Scientist: The target is the NTP pyrophosphohydrolase MazG putative catalytic core domain-containing protein from Caudoviricetes.

Target sequence: MDLNKFAKRAFSNALKRKKITDTSNLGVQGAEALKGLMSEVEEFHKANPCEPSEHLPQYSEEVEELADIAITAFTELYRRGVDIEKVLHEKMKFNEQRT

Starting minibinder sequence: MSREEEFLLEMLAYFFGEENAEEYAEQALDILKGVDLEDLFEQFEEGLEEGDKKKMFEAFDEFVDRLREADAEAEESQ

The predicted pose of the binder on its target:
């Protein structure tokens, strides 16, 4: 799976669902992105690990919220114009060198 | 710097980090001109003093809603 293409898909969906406003004001979009990420973390905190997701019943509520956190993070990385595969590779390389 | 700008920068610095807060404030200041945010800043400060992160987030959440509304009004004026 190409993570940059996936993130583009996620961003397009966020625009369609009005999670991100189609505006030239980058401050608006930045605030929306932070709000979205914080909201998904709060939903993960409240998720019941023993209950199936309403929308994806093969997964728990907790797993669904973790997926939402990831999707939201990729949406923001795409919005910033970041090559996601490159930044993830470079960060993992740095992390693997930590003591 | 005005009291409103000071509070805006403090809240933005908490959520975006100090190095990003000024840039976000500059991007948003024009559309926030005349928007009353004092109640949100009071809520944020109260939450900060109490260590109540939910109260702080709720203030930021409402700030985003007011920012969206101001942006929409600015675009209608163009």

Colleague: All the structures and binding outcomes here are computed predictions, and none has been measured.

Scientist: The first mutant changes binder Asp61 to Ser. The aspartate lies against target Lys35 and forms a salt bridge with it. Would this edit mature affinity?

Colleague: No, it is predicted to erode affinity, so the starting design remains the current lead. The mutant has no reliably modelled binding position. Losing the charge pair may be responsible, at least in this sequence.

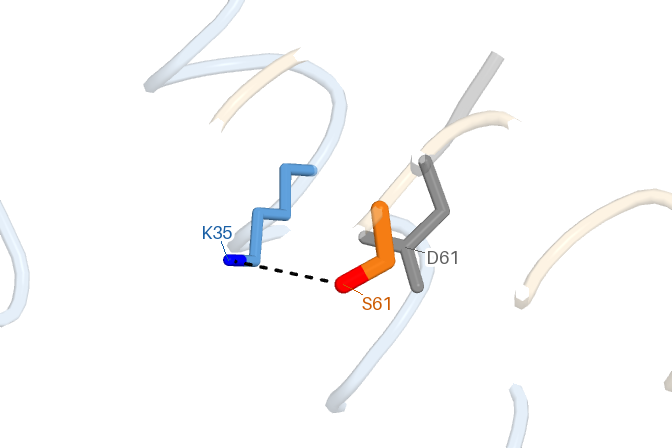
Binder Asp61 to Ser near target Lys35, with the old side chain gray, the new one orange and target residues blue. Only one of the repeated predictions is pictured each time, with dashes for its possible hydrogen bonds; the discussion ignores those that don't recur across predictions.

Scientist: Binder Ala28, in helix 2, has no consistent contact with the target. What does Ala28 to Met do to affinity?

Colleague: It raises predicted affinity, and this mutant becomes the current lead. Methionine reaches target Gly27. Glycine has no side chain, so it probably leaves a patch of helix that a long, flexible nonpolar group can cover.

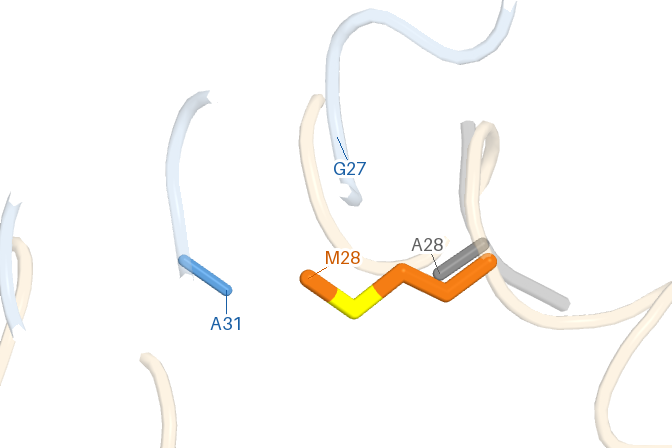
Binder Ala28 to Met, with target Gly27 and Ala31.

Scientist: Binder Val64, in helix 4, nestles against target Ala31, Glu32 and Lys35. Does Val64 to Glu tend to improve or spoil binding?

Colleague: It spoils predicted binding badly, and no dependable arrangement of the complex emerges. Although Lys35 might seem to invite an acid, the likely problem is burying a charge in a snug spot right beside the target's own Glu32.

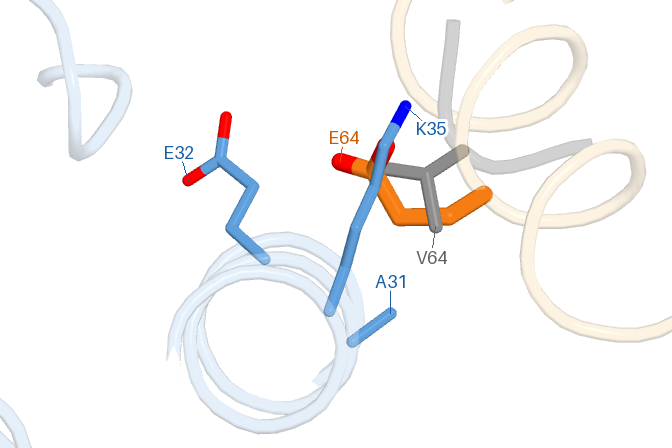
Binder Val64 to Glu, with target Ala31, Glu32 and Lys35.

Scientist: Binder Phe15, in helix 1, touches target Leu34 and Met38. What outcome is expected for Phe15 to Leu?

Colleague: Binding is likely comparable to the current lead, which keeps its phenylalanine. Leucine still meets Leu34 but no longer reaches Met38. It apparently supplies enough hydrophobic surface without a ring.

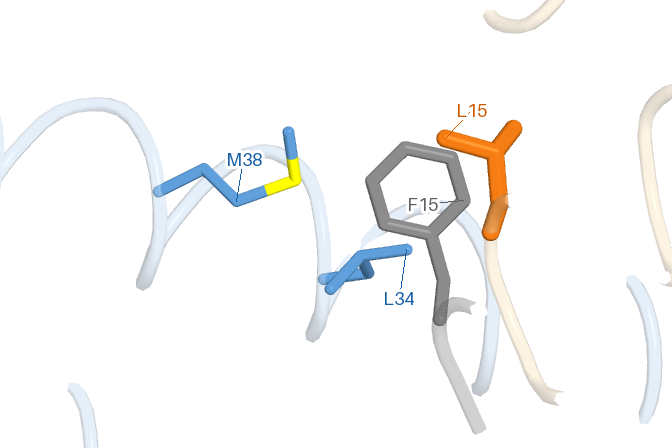
Binder Phe15 to Leu, with target Leu34 and Met38.

Scientist: Binder Gln27 makes a backbone hydrogen bond to target Asn25, touches Leu26 and Gly27, and hydrogen bonds to that glycine's backbone. Is the Gln27 to Ile mutant a stronger or weaker binder?

Colleague: Weaker, by prediction. The bond to target Asn25 and the contact with Gly27 survive, but the Leu26 contact and the hydrogen bond to Gly27 go. Backbone groups near the start of a helix often need a polar partner, which may be why glutamine suits this spot.

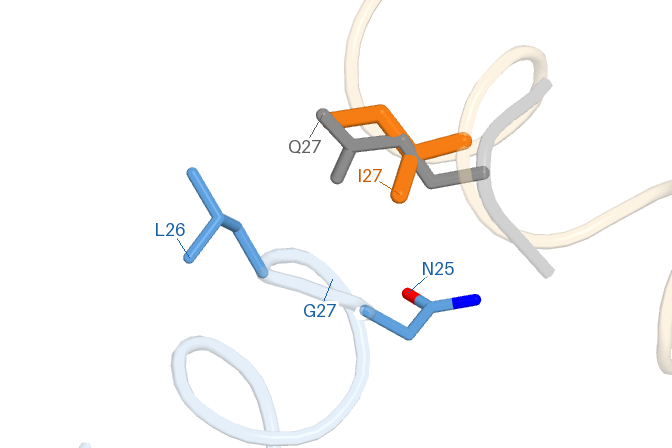
Binder Gln27 to Ile, with target Asn25, Leu26 and Gly27.

Scientist: Binder Leu67 rests against target Val28. Would Leu67 to Met count as affinity maturation?

Colleague: No, predicted affinity falls, and the binder's placement becomes uncertain. Both residues are hydrophobic, so leucine's branched shape may matter, though there are no trustworthy new contacts to confirm that.

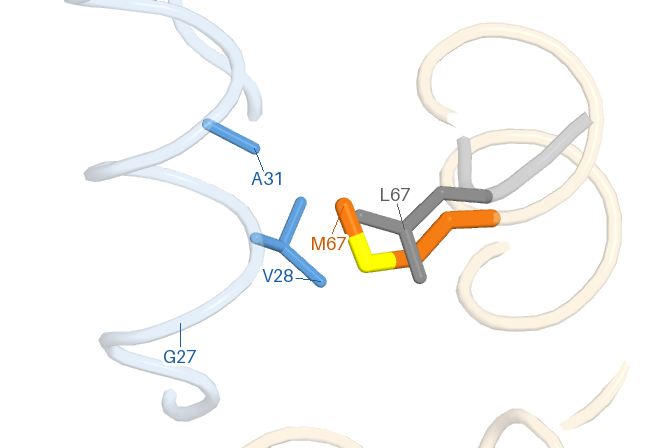
Binder Leu67 to Met, with target Gly27, Val28 and Ala31.

Scientist: Binder Asp71 hydrogen bonds to Thr23 in a target loop and touches Val28. Tell me what Asp71 to Tyr does to affinity.

Colleague: It lowers it in the prediction. Tyrosine still bonds to Thr23 and lies against it and Thr21, but leaves Val28. Elsewhere, binder Tyr24 gains target Leu26, while binder Phe15 loses Met38 and Phe16 loses Ala31. The bulky ring may shift the binder at the expense of its hydrophobic contacts.

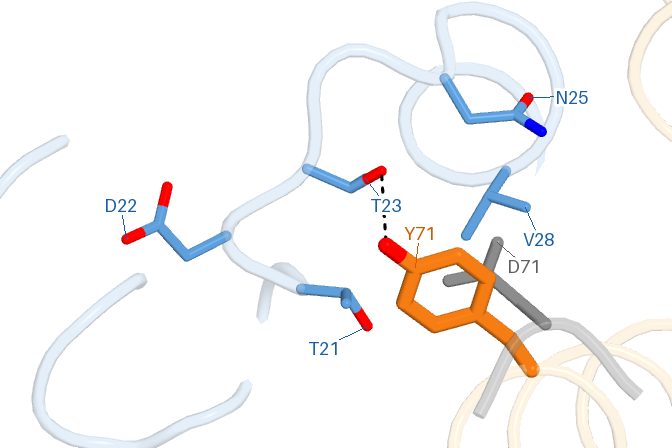
Binder Asp71 to Tyr, with target Thr21, Asp22, Thr23, Asn25 and Val28.

Scientist: Binder Phe16 covers target Gly30, Ala31 and Leu34. Does Phe16 to Tyr help or harm binding?

Colleague: It is expected to harm it. Tyrosine keeps Leu34 and hydrogen bonds to the backbone of Gly30 and Ala31, but binder Tyr24 loses its contacts with target Gly27 and Gly30. Making room for the hydroxyl probably costs more in close fit than the new bonds return.

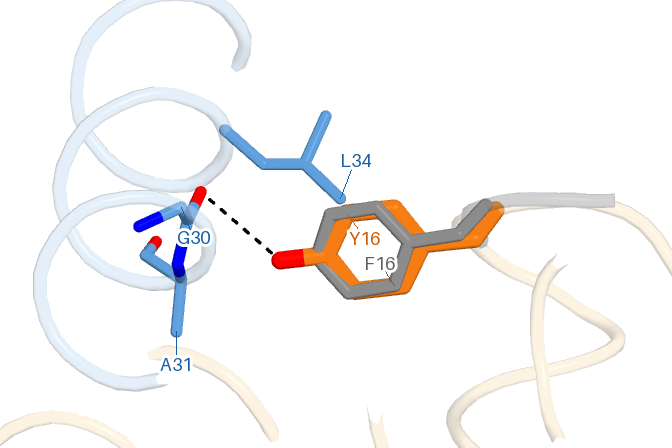
Binder Phe16 to Tyr, with target Gly30, Ala31 and Leu34.

Scientist: This mutant combines binder Phe16 to Tyr, Tyr24 to Gly, Asp71 to Phe and Glu75 to Lys. Phe16 and Asp71 have the contacts just described, Tyr24 lies over target Gly27 and Gly30, and Glu75 only grazes Thr23 and Ser24. What is the expected outcome?

Colleague: Binding is likely much impaired, with no convincing model of the complex. Tyr16 is already unfavorable alone, glycine removes a ring and may loosen helix 2, and Phe71 cannot make a side-chain hydrogen bond. Any of these could contribute, as could the charge reversal, so the blame can't be divided.

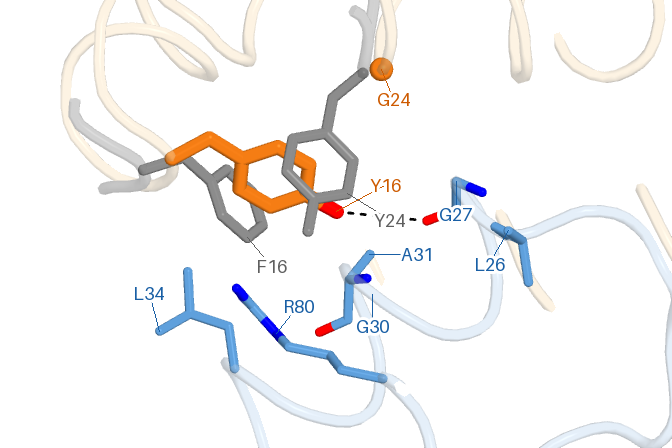
Binder Phe16 to Tyr and Tyr24 to Gly, with target Leu26, Gly27, Gly30, Ala31, Leu34 and Arg80.

Scientist: Binder Phe57 contacts target Met38. Is the Phe57 to Tyr mutant stronger or weaker than the current lead?

Colleague: Neither, it is predicted to be about on par, and Phe57 stays. The ring still meets Met38, and the hydroxyl presumably finds room at this end of the interface.

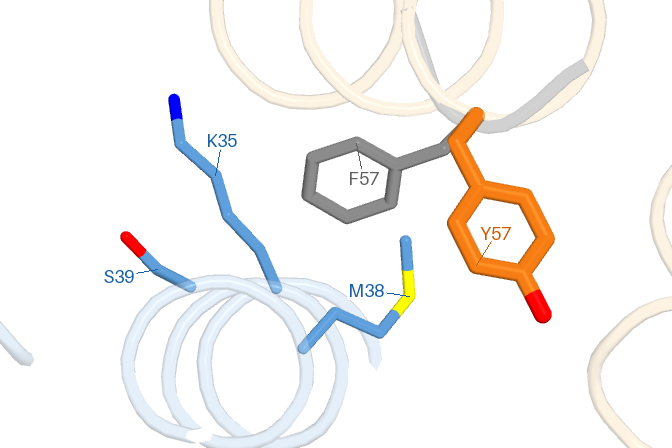
Binder Phe57 to Tyr, with target Lys35, Met38 and Ser39.

Scientist: Back to binder Phe15, which touches target Leu34 and Met38. Would Phe15 to Tyr mature affinity?

Colleague: No, modelled affinity drops. Tyrosine keeps both partners, so the contacts don't explain it. Since leucine is tolerated, the site may simply disfavor extra length or a polar tip.

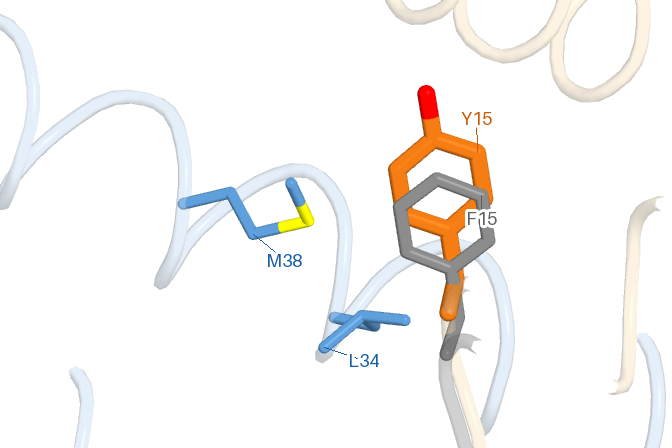
Binder Phe15 to Tyr, with target Leu34 and Met38.

Scientist: Now binder Asp61 to Ser is made in the current lead, which carries Met28. The aspartate still touches target Lys35 and forms its salt bridge. What happens to affinity?

Colleague: Predicted affinity rises, and this becomes the current lead. Serine touches Lys35 and hydrogen bonds to it, while binder Arg68 gains a contact with target Thr21. Only Met28 distinguishes this from the first mutant. Perhaps it steadies the complex enough for a small neutral partner to serve Lys35, so the edit's value seems to depend on its background.

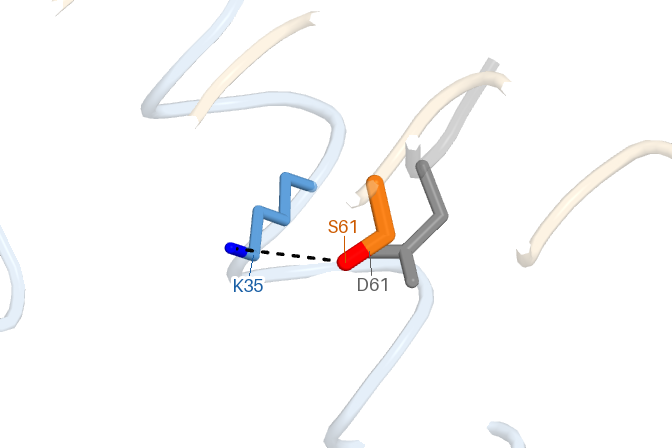
Binder Asp61 to Ser, with target Lys35.

Scientist: Binder Asp71 still bonds to target Thr23 and touches Val28. Does Asp71 to Asn tend to improve or spoil binding?

Colleague: It seems to do neither in the prediction, so the current lead is unchanged. Asparagine keeps both contacts, and binder Glu75 gains a hydrogen bond to Thr23. Taken with the tyrosine result, this suggests that compact size matters more here than charge.

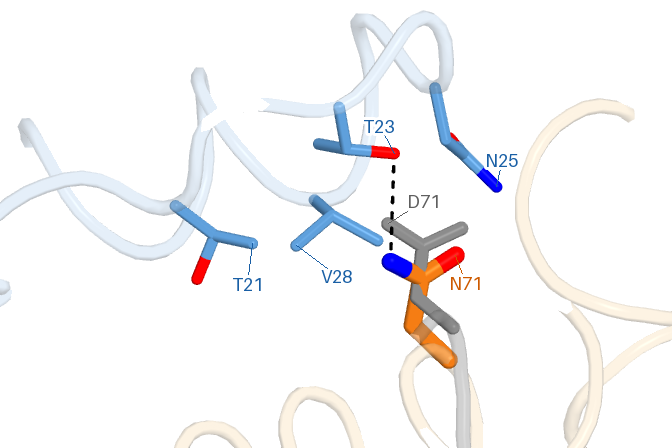
Binder Asp71 to Asn, with target Thr21, Thr23, Asn25 and Val28.

Scientist: Binder Arg68 hydrogen bonds to the backbone of target Lys18, touches Thr21 and forms a salt bridge with Glu32, while sitting near the like charge of Lys35. What do you expect from Arg68 to Ala?

Colleague: Binding is likely impaired relative to the current lead. Alanine only brushes target Thr21, Val28 and Glu32, and binder Ser61 loses its hydrogen bond to Lys35. With this edit alone, the lost polar bonds seem to outweigh any relief from charge repulsion.

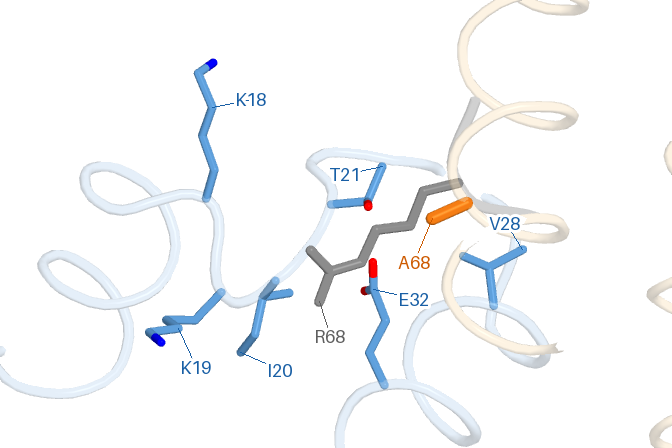
Binder Arg68 to Ala, with target Lys18, Lys19, Ile20, Thr21, Val28 and Glu32.

Scientist: Another mutant replaces binder Phe15, the neighbor of target Leu34 and Met38. Is Phe15 to Ile stronger or weaker?

Colleague: It is predicted to be far weaker. Isoleucine retains only Leu34, just as the tolerated leucine does, so the contacts can't account for the difference. Its branch close to the backbone may fit poorly in this part of helix 1.

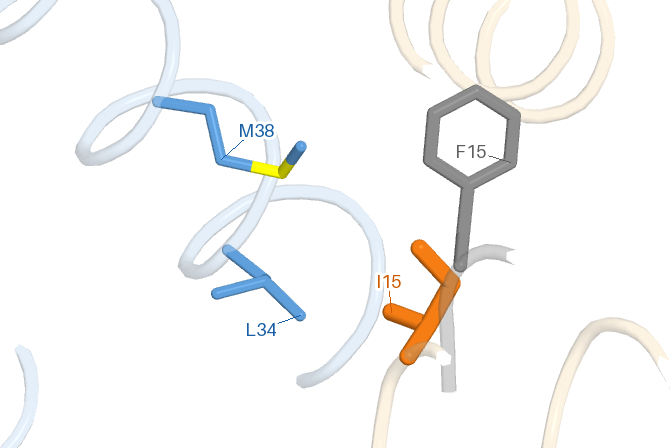
Binder Phe15 to Ile, with target Leu34 and Met38.

Scientist: This mutant combines binder Arg68 to Ala, Asp71 to Asn, Ala72 to Glu and Ala74 to Leu. Arg68 engages target Lys18, Thr21 and Glu32, Asp71 meets Thr23 and Val28, and neither original alanine makes regular contact. Would the combination mature affinity?

Colleague: Yes, predicted affinity rises greatly, and the current lead takes all four edits. Ala68 makes only glancing contact, Asn71 keeps Thr23 and Val28, Glu72 reaches target Thr21, and Leu74 has no lasting contact with the target. Binder Glu75 gains a hydrogen bond to Thr23, while binder Phe60 loses Ala31 and Ser61 loses its bond to Lys35.

Separately, Ala68 is unfavorable and Asn71 neutral, and the other two edits never appear alone, so none can take the credit. Together they may let the end of helix 4 settle better against the target loop.

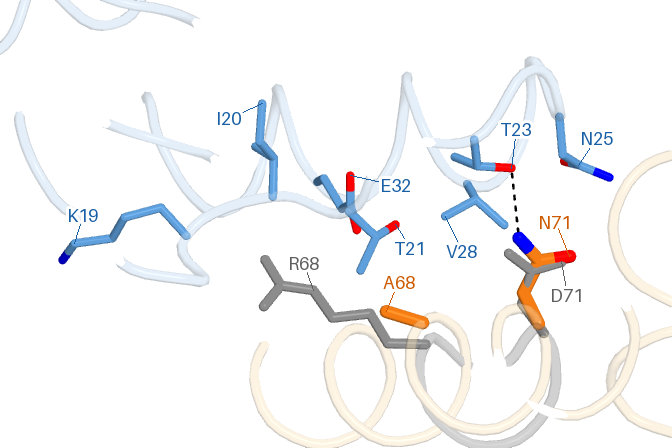
Binder Arg68 to Ala and Asp71 to Asn, with target Lys19, Ile20, Thr21, Thr23, Asn25, Val28 and Glu32.

Scientist: Binder Met28 lies against target Gly27. What does Met28 to Ser do to affinity?

Colleague: It lowers predicted affinity sharply. Serine makes no sustained contact, binder Tyr24 loses target Gly30, and binder Gln27 loses both its backbone bond to Asn25 and its close fit against Gly27. With alanine also falling short of methionine, the long side chain appears to anchor this stretch of helix 2.

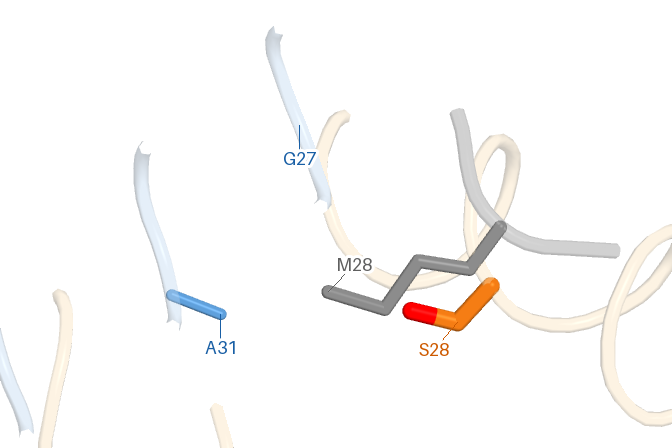
Binder Met28 to Ser, with target Gly27 and Ala31.

Scientist: Which design comes out best overall?

Colleague: The one carrying Ala28 to Met, Asp61 to Ser, Arg68 to Ala, Asp71 to Asn, Ala72 to Glu and Ala74 to Leu. It is predicted to bind far better than the starting design, with a confidently modelled interface.

Final sequence: MSREEEFLLEMLAYFFGEENAEEYAEQMLDILKGVDLEDLFEQFEEGLEEGDKKKMFEAFSEFVDRLAEANEELEESQ

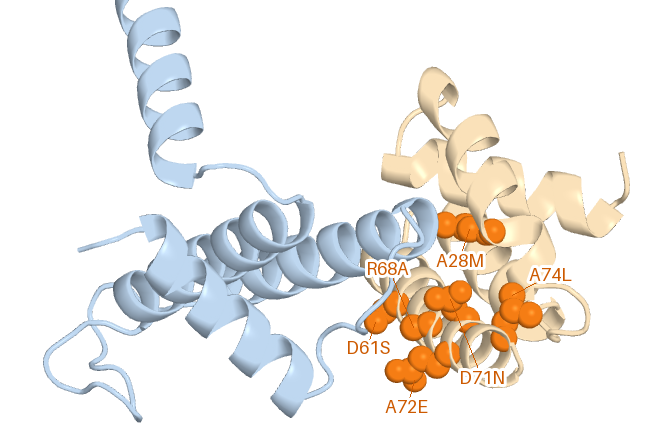
The whole final complex, with the target pale blue, the binder pale orange and side chains that differ from the start as orange spheres.

Scientist: So what does this target want from a binder?

Colleague: The predictions favor close, mostly nonpolar coverage of the target helix from Gly27 to Met38. On the binder, Met28 and Tyr24 cover the glycine-rich start, with Gln27 as a polar partner. Phe16, Phe60, Val64 and Leu67 cover the middle. Near target Met38, binder position 15 accepts Phe or Leu, and position 57 accepts Phe or Tyr.

Around that core, they favor polar partners. Target Lys35 pairs with binder Asp65 and, once Met28 is present, suits Ser61. The target loop at Thr21 and Thr23 meets a compact Asn or Asp at binder position 71, joined in the best design by Glu72 and Glu75. Ala68 is favored only alongside its companion edits.

In the binder, the predictions argue against Glu at 64, a small residue at 28, Tyr at 15, 16 or 71, Ile at 15 or 27, and Met at 67. Shape seems to matter as much as hydrophobicity, and a new hydrogen bond is a poor trade when it disturbs the surrounding fit.